The target is an SCP2 domain-containing protein from Pseudonocardia, possibly a single domain of the full protein.

Target sequence: MSGIPYLTQEWLDMSTAVMEPMPPCPGATFVMQCVMTQAPGGGDVVFHRVFDDGRLLRSVLAAHEAPDVVLWSTYDDSILHLTGGLPEKEAFRSGRIRPEGDVALLRTLTPLSRSAEYLAAVDEIARRTDFSAPSQHA

Starting minibinder sequence: GFFGNFLDTLLLVQMLREAERMASDPEVSDEDLLALVREARRFAAEYLDFWEAQGDPNAREISQDFIRDFEEALAARRRFRRRRRR

All structures and binding changes described here were predicted by computation, and none was observed in an experiment.

The first variant, T9K/F66Y, scored about level with the starting design. In the binder's first helix, T9 had rested against target E88, K89 and F92. The longer lysine kept F92 but traded the other two for L86. In the third helix, Y66 met target K89 just as the phenylalanine had, so its added hydroxyl found no new partner. Neither swap was kept.

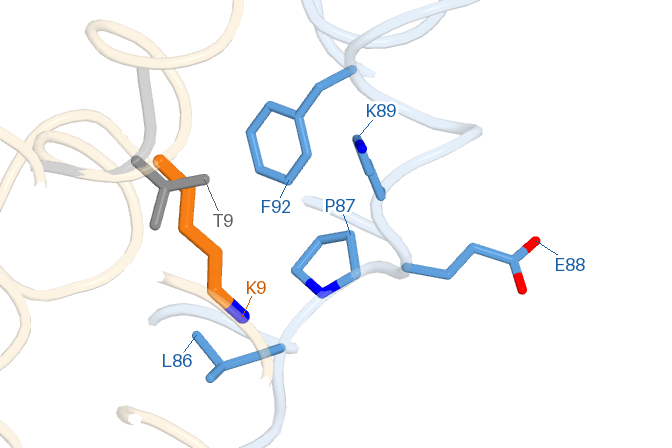
T9K beside target L86, E88, K89 and F92, with the old side chain in gray, the new one in orange and target residues in blue. The close-ups each come from a single predicted structure, whose polar contacts are dashed; some don't hold up in repeat predictions, and the text doesn't count them.

G4S/L16A/E39H was predicted to diminish binding and was dropped. In the binder's N-terminal loop, S4 only grazed the target, much like the glycine. Alanine at 16 gave up the leucine's contact with target R93, and histidine at 39, in the second helix, lost a salt bridge to target R107. Binder R17 and E20 also let go of R93. The looser hold on these arginines may have mattered, but the three swaps could not be separated.

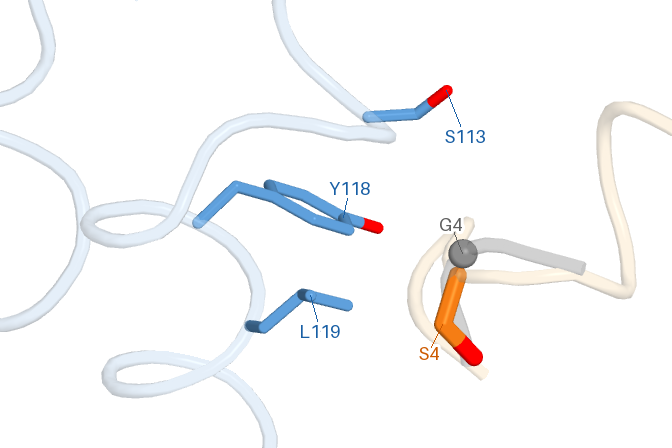
G4S near target S113, Y118 and L119.

E39V alone left predicted binding essentially unchanged, and the starting design stayed in place. Valine could not maintain the salt bridge to target R107, and binder F43 lost touch with that arginine too. Meanwhile, binder Q14 gained a hydrogen bond to it and L10 reached target V103. The salt bridge thus appeared dispensable, making its loss a less likely explanation for the previous result.

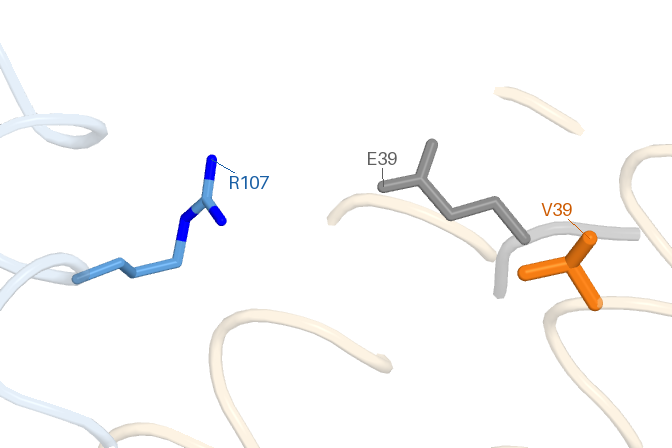
E39V and target R107.

T9I/F50H scored above the starting design and became the best design so far. Isoleucine met the same target residues as threonine, E88, K89 and F92, but offered a wholly nonpolar surface to the aromatic ring and the carbon stems of the charged side chains. In the second helix, H50 gave up target L119, stayed against R114 and added a hydrogen bond to its backbone. Neighboring binder W51 also came to lie against R114. Either swap, or both, could have supplied the gain.

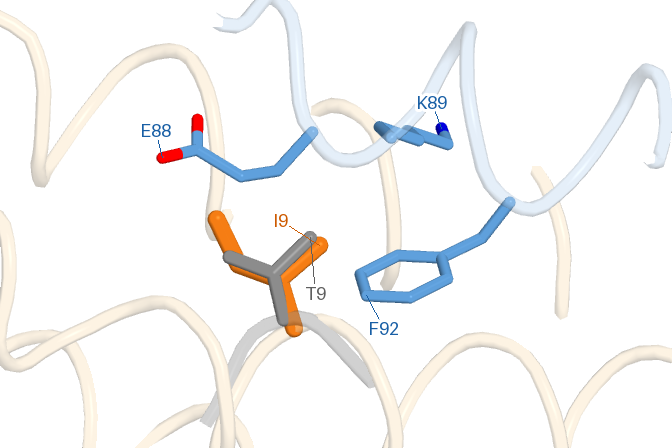
T9I among target E88, K89 and F92.

With D8L/F43E, predicted binding was far weaker, and the pair was rejected. Binder D8, in the first helix, had formed a salt bridge with target R114, while F43, in the second, had leaned on R107. The variant could not be placed reliably on the target, so its new contacts were unknown. Leucine cannot pair with a charge, and glutamate lacks the broad nonpolar face of phenylalanine. Since F43 had lost its target contact harmlessly in E39V, suspicion fell somewhat more on D8L, although F43E might have disturbed the binder's own fold.

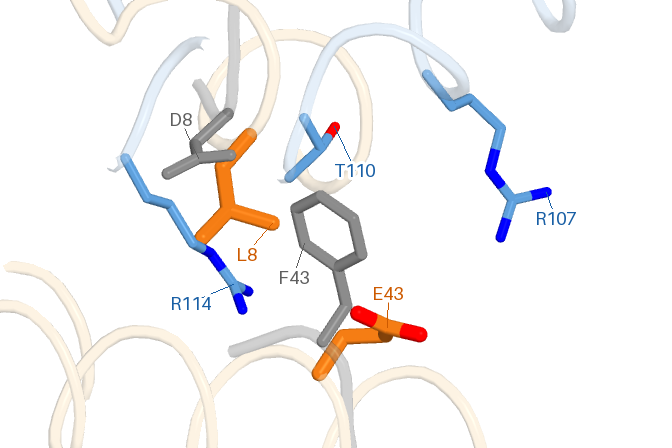
D8L and F43E with target R107, T110 and R114.

The calculation was indifferent to D65E. From the binder's third helix, aspartate and glutamate each formed a salt bridge with target K89. A flexible lysine can probably accommodate either length of acid, and D65 was retained.

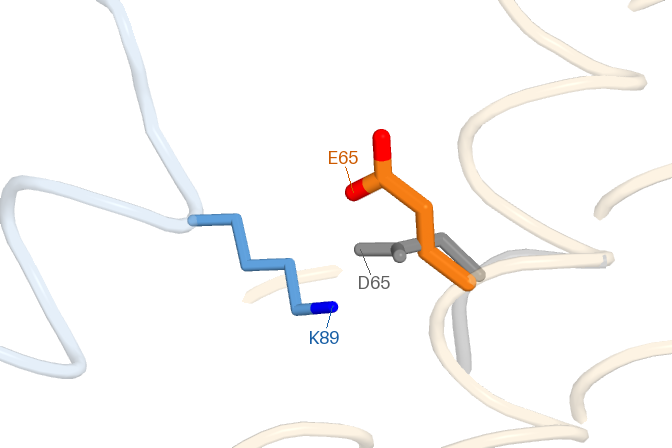
D65E opposite target K89.

F43W/E46R also scored about the same as the best design so far and was not adopted. The tryptophan left target R107 and only brushed R114. Reversing the charge at binder position 46 removed a salt bridge to R114, and binder E39 lost its bridge to R107. These second-helix contacts therefore seemed to contribute little. Tolerance of this second lost bridge also suggested that, if R114 needed an acidic partner, binder D8 was enough.

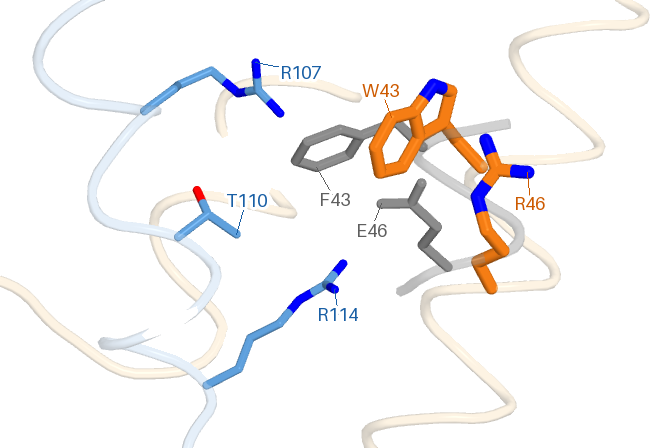
F43W and E46R near target R107, T110 and R114.

F3Y/L16E made no appreciable difference to predicted binding and was set aside. In the binder's loop, tyrosine kept the phenylalanine's contacts with target L82, T83, G84 and V122, while adding H81 and a hydrogen bond to D123. E16 replaced a nonpolar contact with target R93 by a salt bridge. Binder D69 switched from target K89 to R93 as well, but E20 lost its own bridge there. The acids seemed largely to have exchanged roles.

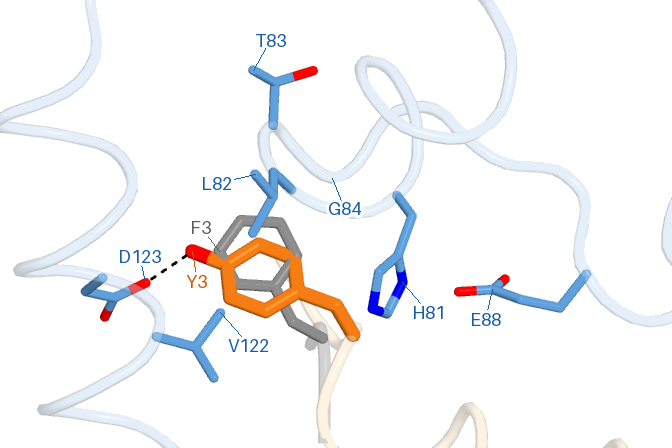
F3Y beside target H81, L82, T83, G84, V122 and D123.

For F3L/I9V, the prediction again stayed level, and neither swap was carried forward. Leucine at binder position 3 touched only target G84, giving up L82, T83 and V122, while the smaller valine at 9 preserved the contacts with target E88, K89 and F92. With neither more nor fewer contacts registering at position 3, an aromatic ring there looked optional. Position 9 appeared to accept either branched nonpolar side chain.

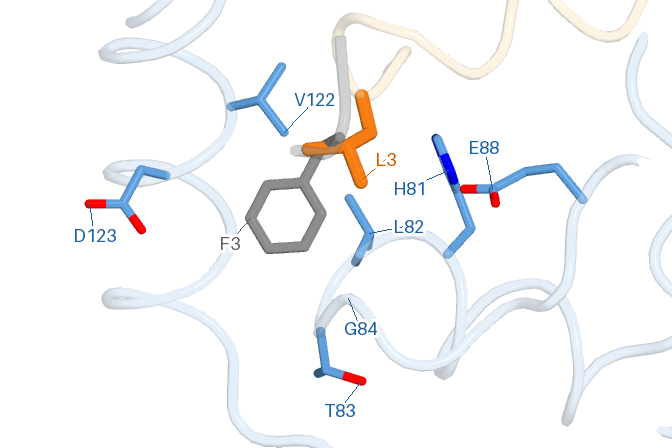
F3L near target L82, T83, G84 and V122.

N5D/L16D/D69M was neither favored nor disfavored by the calculation, so the best design so far stood. At the start of the binder's first helix, N5 had scarcely reached target E88, and aspartate placed a like charge near it. D16 formed a salt bridge with target R93 in place of the leucine's contact. M69 lay against R93 too, abandoning the aspartate's bridge to target K89. Gains and losses may have canceled, or each may have been small.

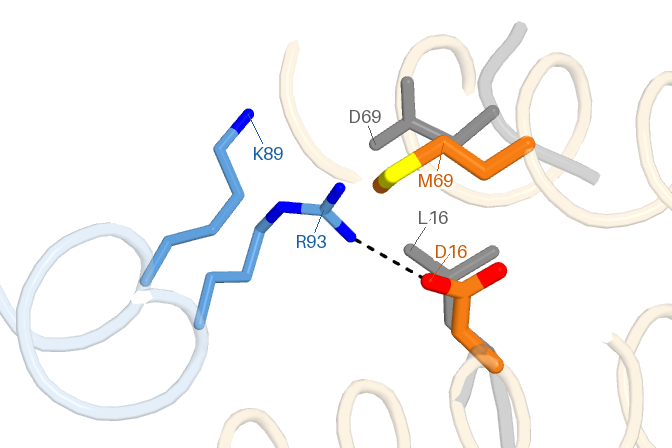
D69M and L16D with target K89 and R93.

F6S/L7Q/E20Q scored far below the best design so far and was discarded. Binder F6 had occupied a largely hydrophobic site formed by target L71, H81, L86, F92 and I97. Serine made hydrogen bonds to H81 and E88 but no longer reached L71, L86 or I97. Binder L7 had covered target L106, L109, T110 and S113, whereas glutamine held only L106, with a hydrogen bond to its backbone. Q20 lost the salt bridge to target R93, and binder L16 lost contact there too. The likeliest reading was that new hydrogen bonds could not repay so much lost nonpolar burial, though E20Q may have contributed.

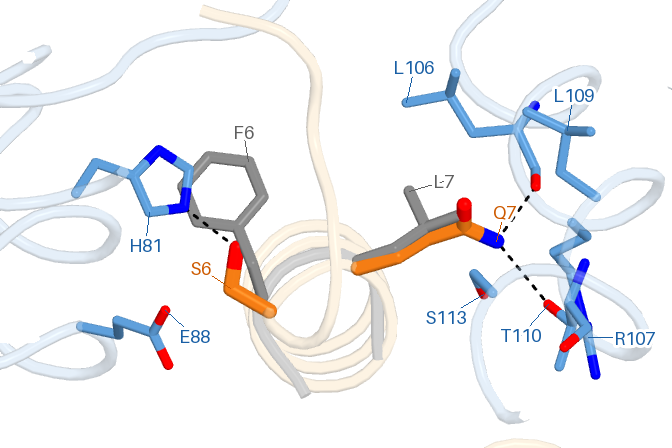
F6S and L7Q against target H81, E88, L106, L109, T110 and S113.

Predicted binding was weaker with E20Y, which was not kept. Tyrosine found no lasting partner in place of the glutamate's salt bridge to target R93. Binder L16 and R17 also lost their contacts with R93, and a new bridge from D69 apparently did not compensate. In F3Y/L16E, the E20 bridge had disappeared without penalty, but E16 had taken over. Together these results suggested that R93 was best served by an acid on the binder's first helix.

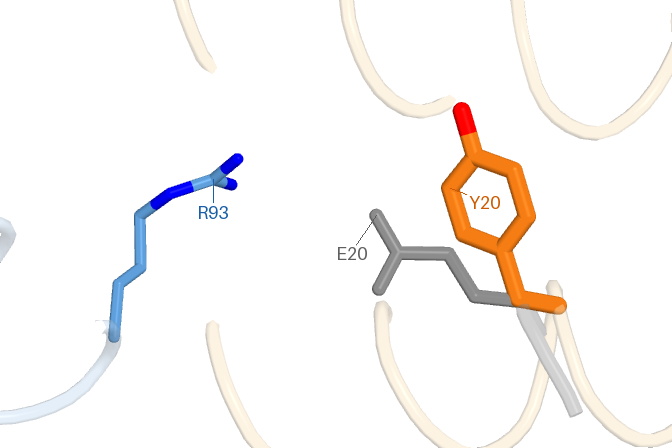
E20Y and target R93.

L11K was predicted to boost binding and became the best design so far. In the first helix, leucine had touched target L106 and R107. Lysine retained only R107 and brought a positive charge close to it, which would ordinarily be unfavorable, so its own contacts did not explain the gain. Elsewhere, the backbone of binder F2 gained a hydrogen bond to target H81, F6 reached E88 and L10 reached V103, while a few other contacts lapsed. A small change in how the helix sat was one possible cause.

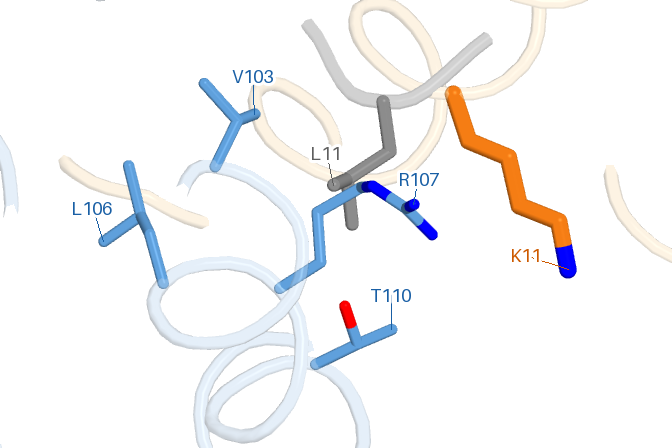
L11K beside target V103, L106, R107 and T110.

The calculation favored F3P/E39D/F66I, and all three swaps were carried forward. Binder F3, which by then lay against target M32 and Y118, gave way to a proline touching H81. Neither acid at position 39 had a stable target contact, and I66 met target K89 as phenylalanine had. Binder L7 gained target R107 and T110, while F2 lost its hydrogen bond to H81. Proline restricts the backbone and may have helped organize the loop, but no variant isolated its effect.

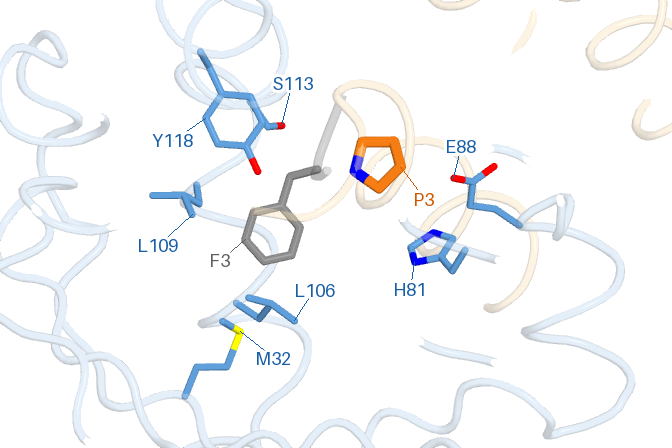
F3P with target M32, H81 and Y118.

W51H made predicted binding much weaker, so tryptophan stayed. From the binder's second helix, W51 had lain across target R114 and L119. The smaller, more polar histidine lost L119 and hardly reached R114. A large aromatic face suits both an arginine and a leucine, and this single swap suggested that covering them mattered greatly.

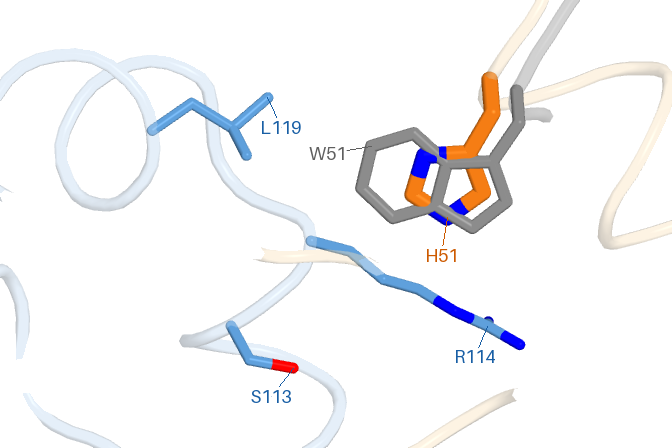
W51H near target S113, R114 and L119.

R17N scored on a par with the best design so far and was not retained. The binder's arginine had donated a hydrogen bond to the backbone of target F92, and asparagine bonded to R93 instead. Binder Q54 also picked up target L119. Position 17 appeared able to use either polar partner.

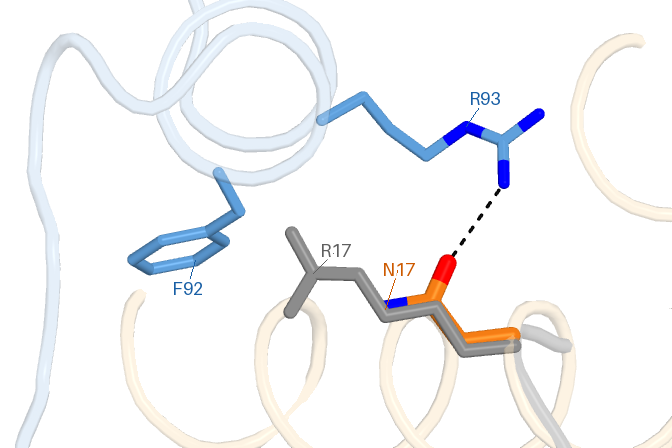
R17N next to target F92 and R93.

F2L/D65E was disfavored by the calculation and dropped. In the binder's loop, F2 had nestled against target M32, L106 and Y118. Leucine preserved the backbone hydrogen bond to Y118 but lost all of that side-chain packing. E65 kept the aspartate's contacts with target K89. Because D65E alone had been neutral in an earlier design, losing the ring at position 2 was the more probable cause.

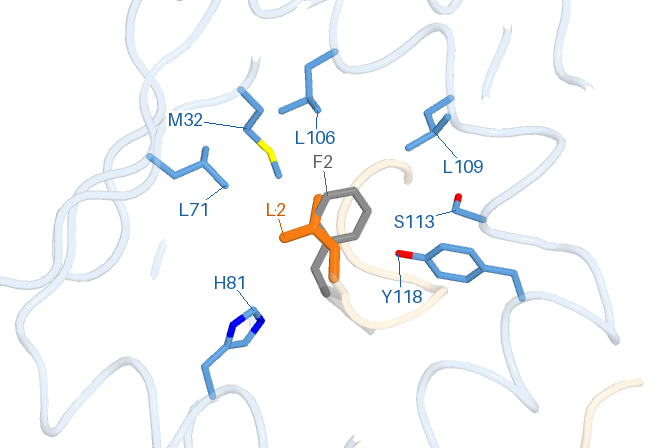
F2L among target M32, L106 and Y118.

G4S on its own was predicted to diminish binding sharply and was rejected. The binder's glycine had only skimmed target S113, R114, Y118 and L119. Serine pressed against L119, but binder F2 lost target Y118, L7 lost R107 and L10 lost P99, and D65 came near the like charge of target E90. Glycine may have allowed a close approach or a loop conformation that serine could not. This swap might also have contributed to the decline of G4S/L16A/E39H, although the loop then lacked P3.

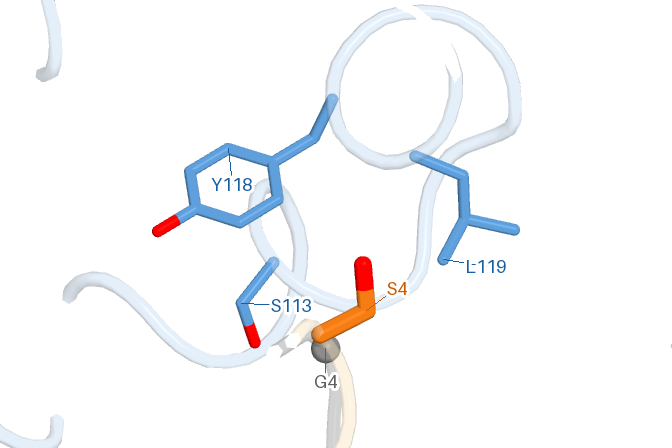
G4S beside target S113, Y118 and L119.

The best design overall carried F3P/T9I/L11K/E39D/F50H/F66I. It scored far above the starting design, and its interface was predicted with confidence.

Final sequence: GFPGNFLDILKLVQMLREAERMASDPEVSDEDLLALVRDARRFAAEYLDHWEAQGDPNAREISQDIIRDFEEALAARRRFRRRRRR

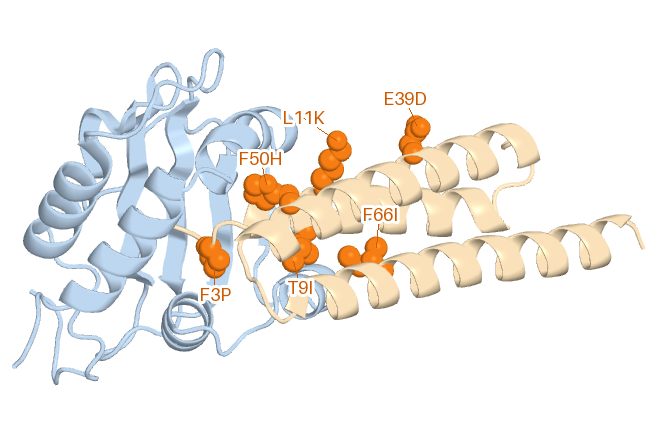
The final complex, with the target in pale blue, the binder in pale orange and side chains that differ from the start as orange spheres.

Overall, the predictions favored a nonpolar face on the binder's first helix. Binder F6 filled the site around target L71, H81, F92 and I97, L7 covered target L106 through T110, and I9, L10 and V13 gathered around target F92. On either side, the predictions favored aromatic rings at binder F2, against target M32, L106 and Y118, and at W51, across target R114 and L119. They also preferred glycine at binder position 4 and, for unclear reasons, lysine over leucine at 11. P3 and H50 belonged to favored combinations, but their individual worth remained uncertain.

Among the charges, the predictions supported an acid on the first helix for target R93, supplied by binder E20, and less certainly binder D8 for target R114. Target K89 accepted either acid at binder position 65, while the salt bridges from 39 and 46 appeared expendable. The changes to avoid, by these predictions, were shrinking the rings at binder positions 2 and 51, adding a side chain at 4, making 6 and 7 polar together, and removing the acids at 8 or 20 without a replacement.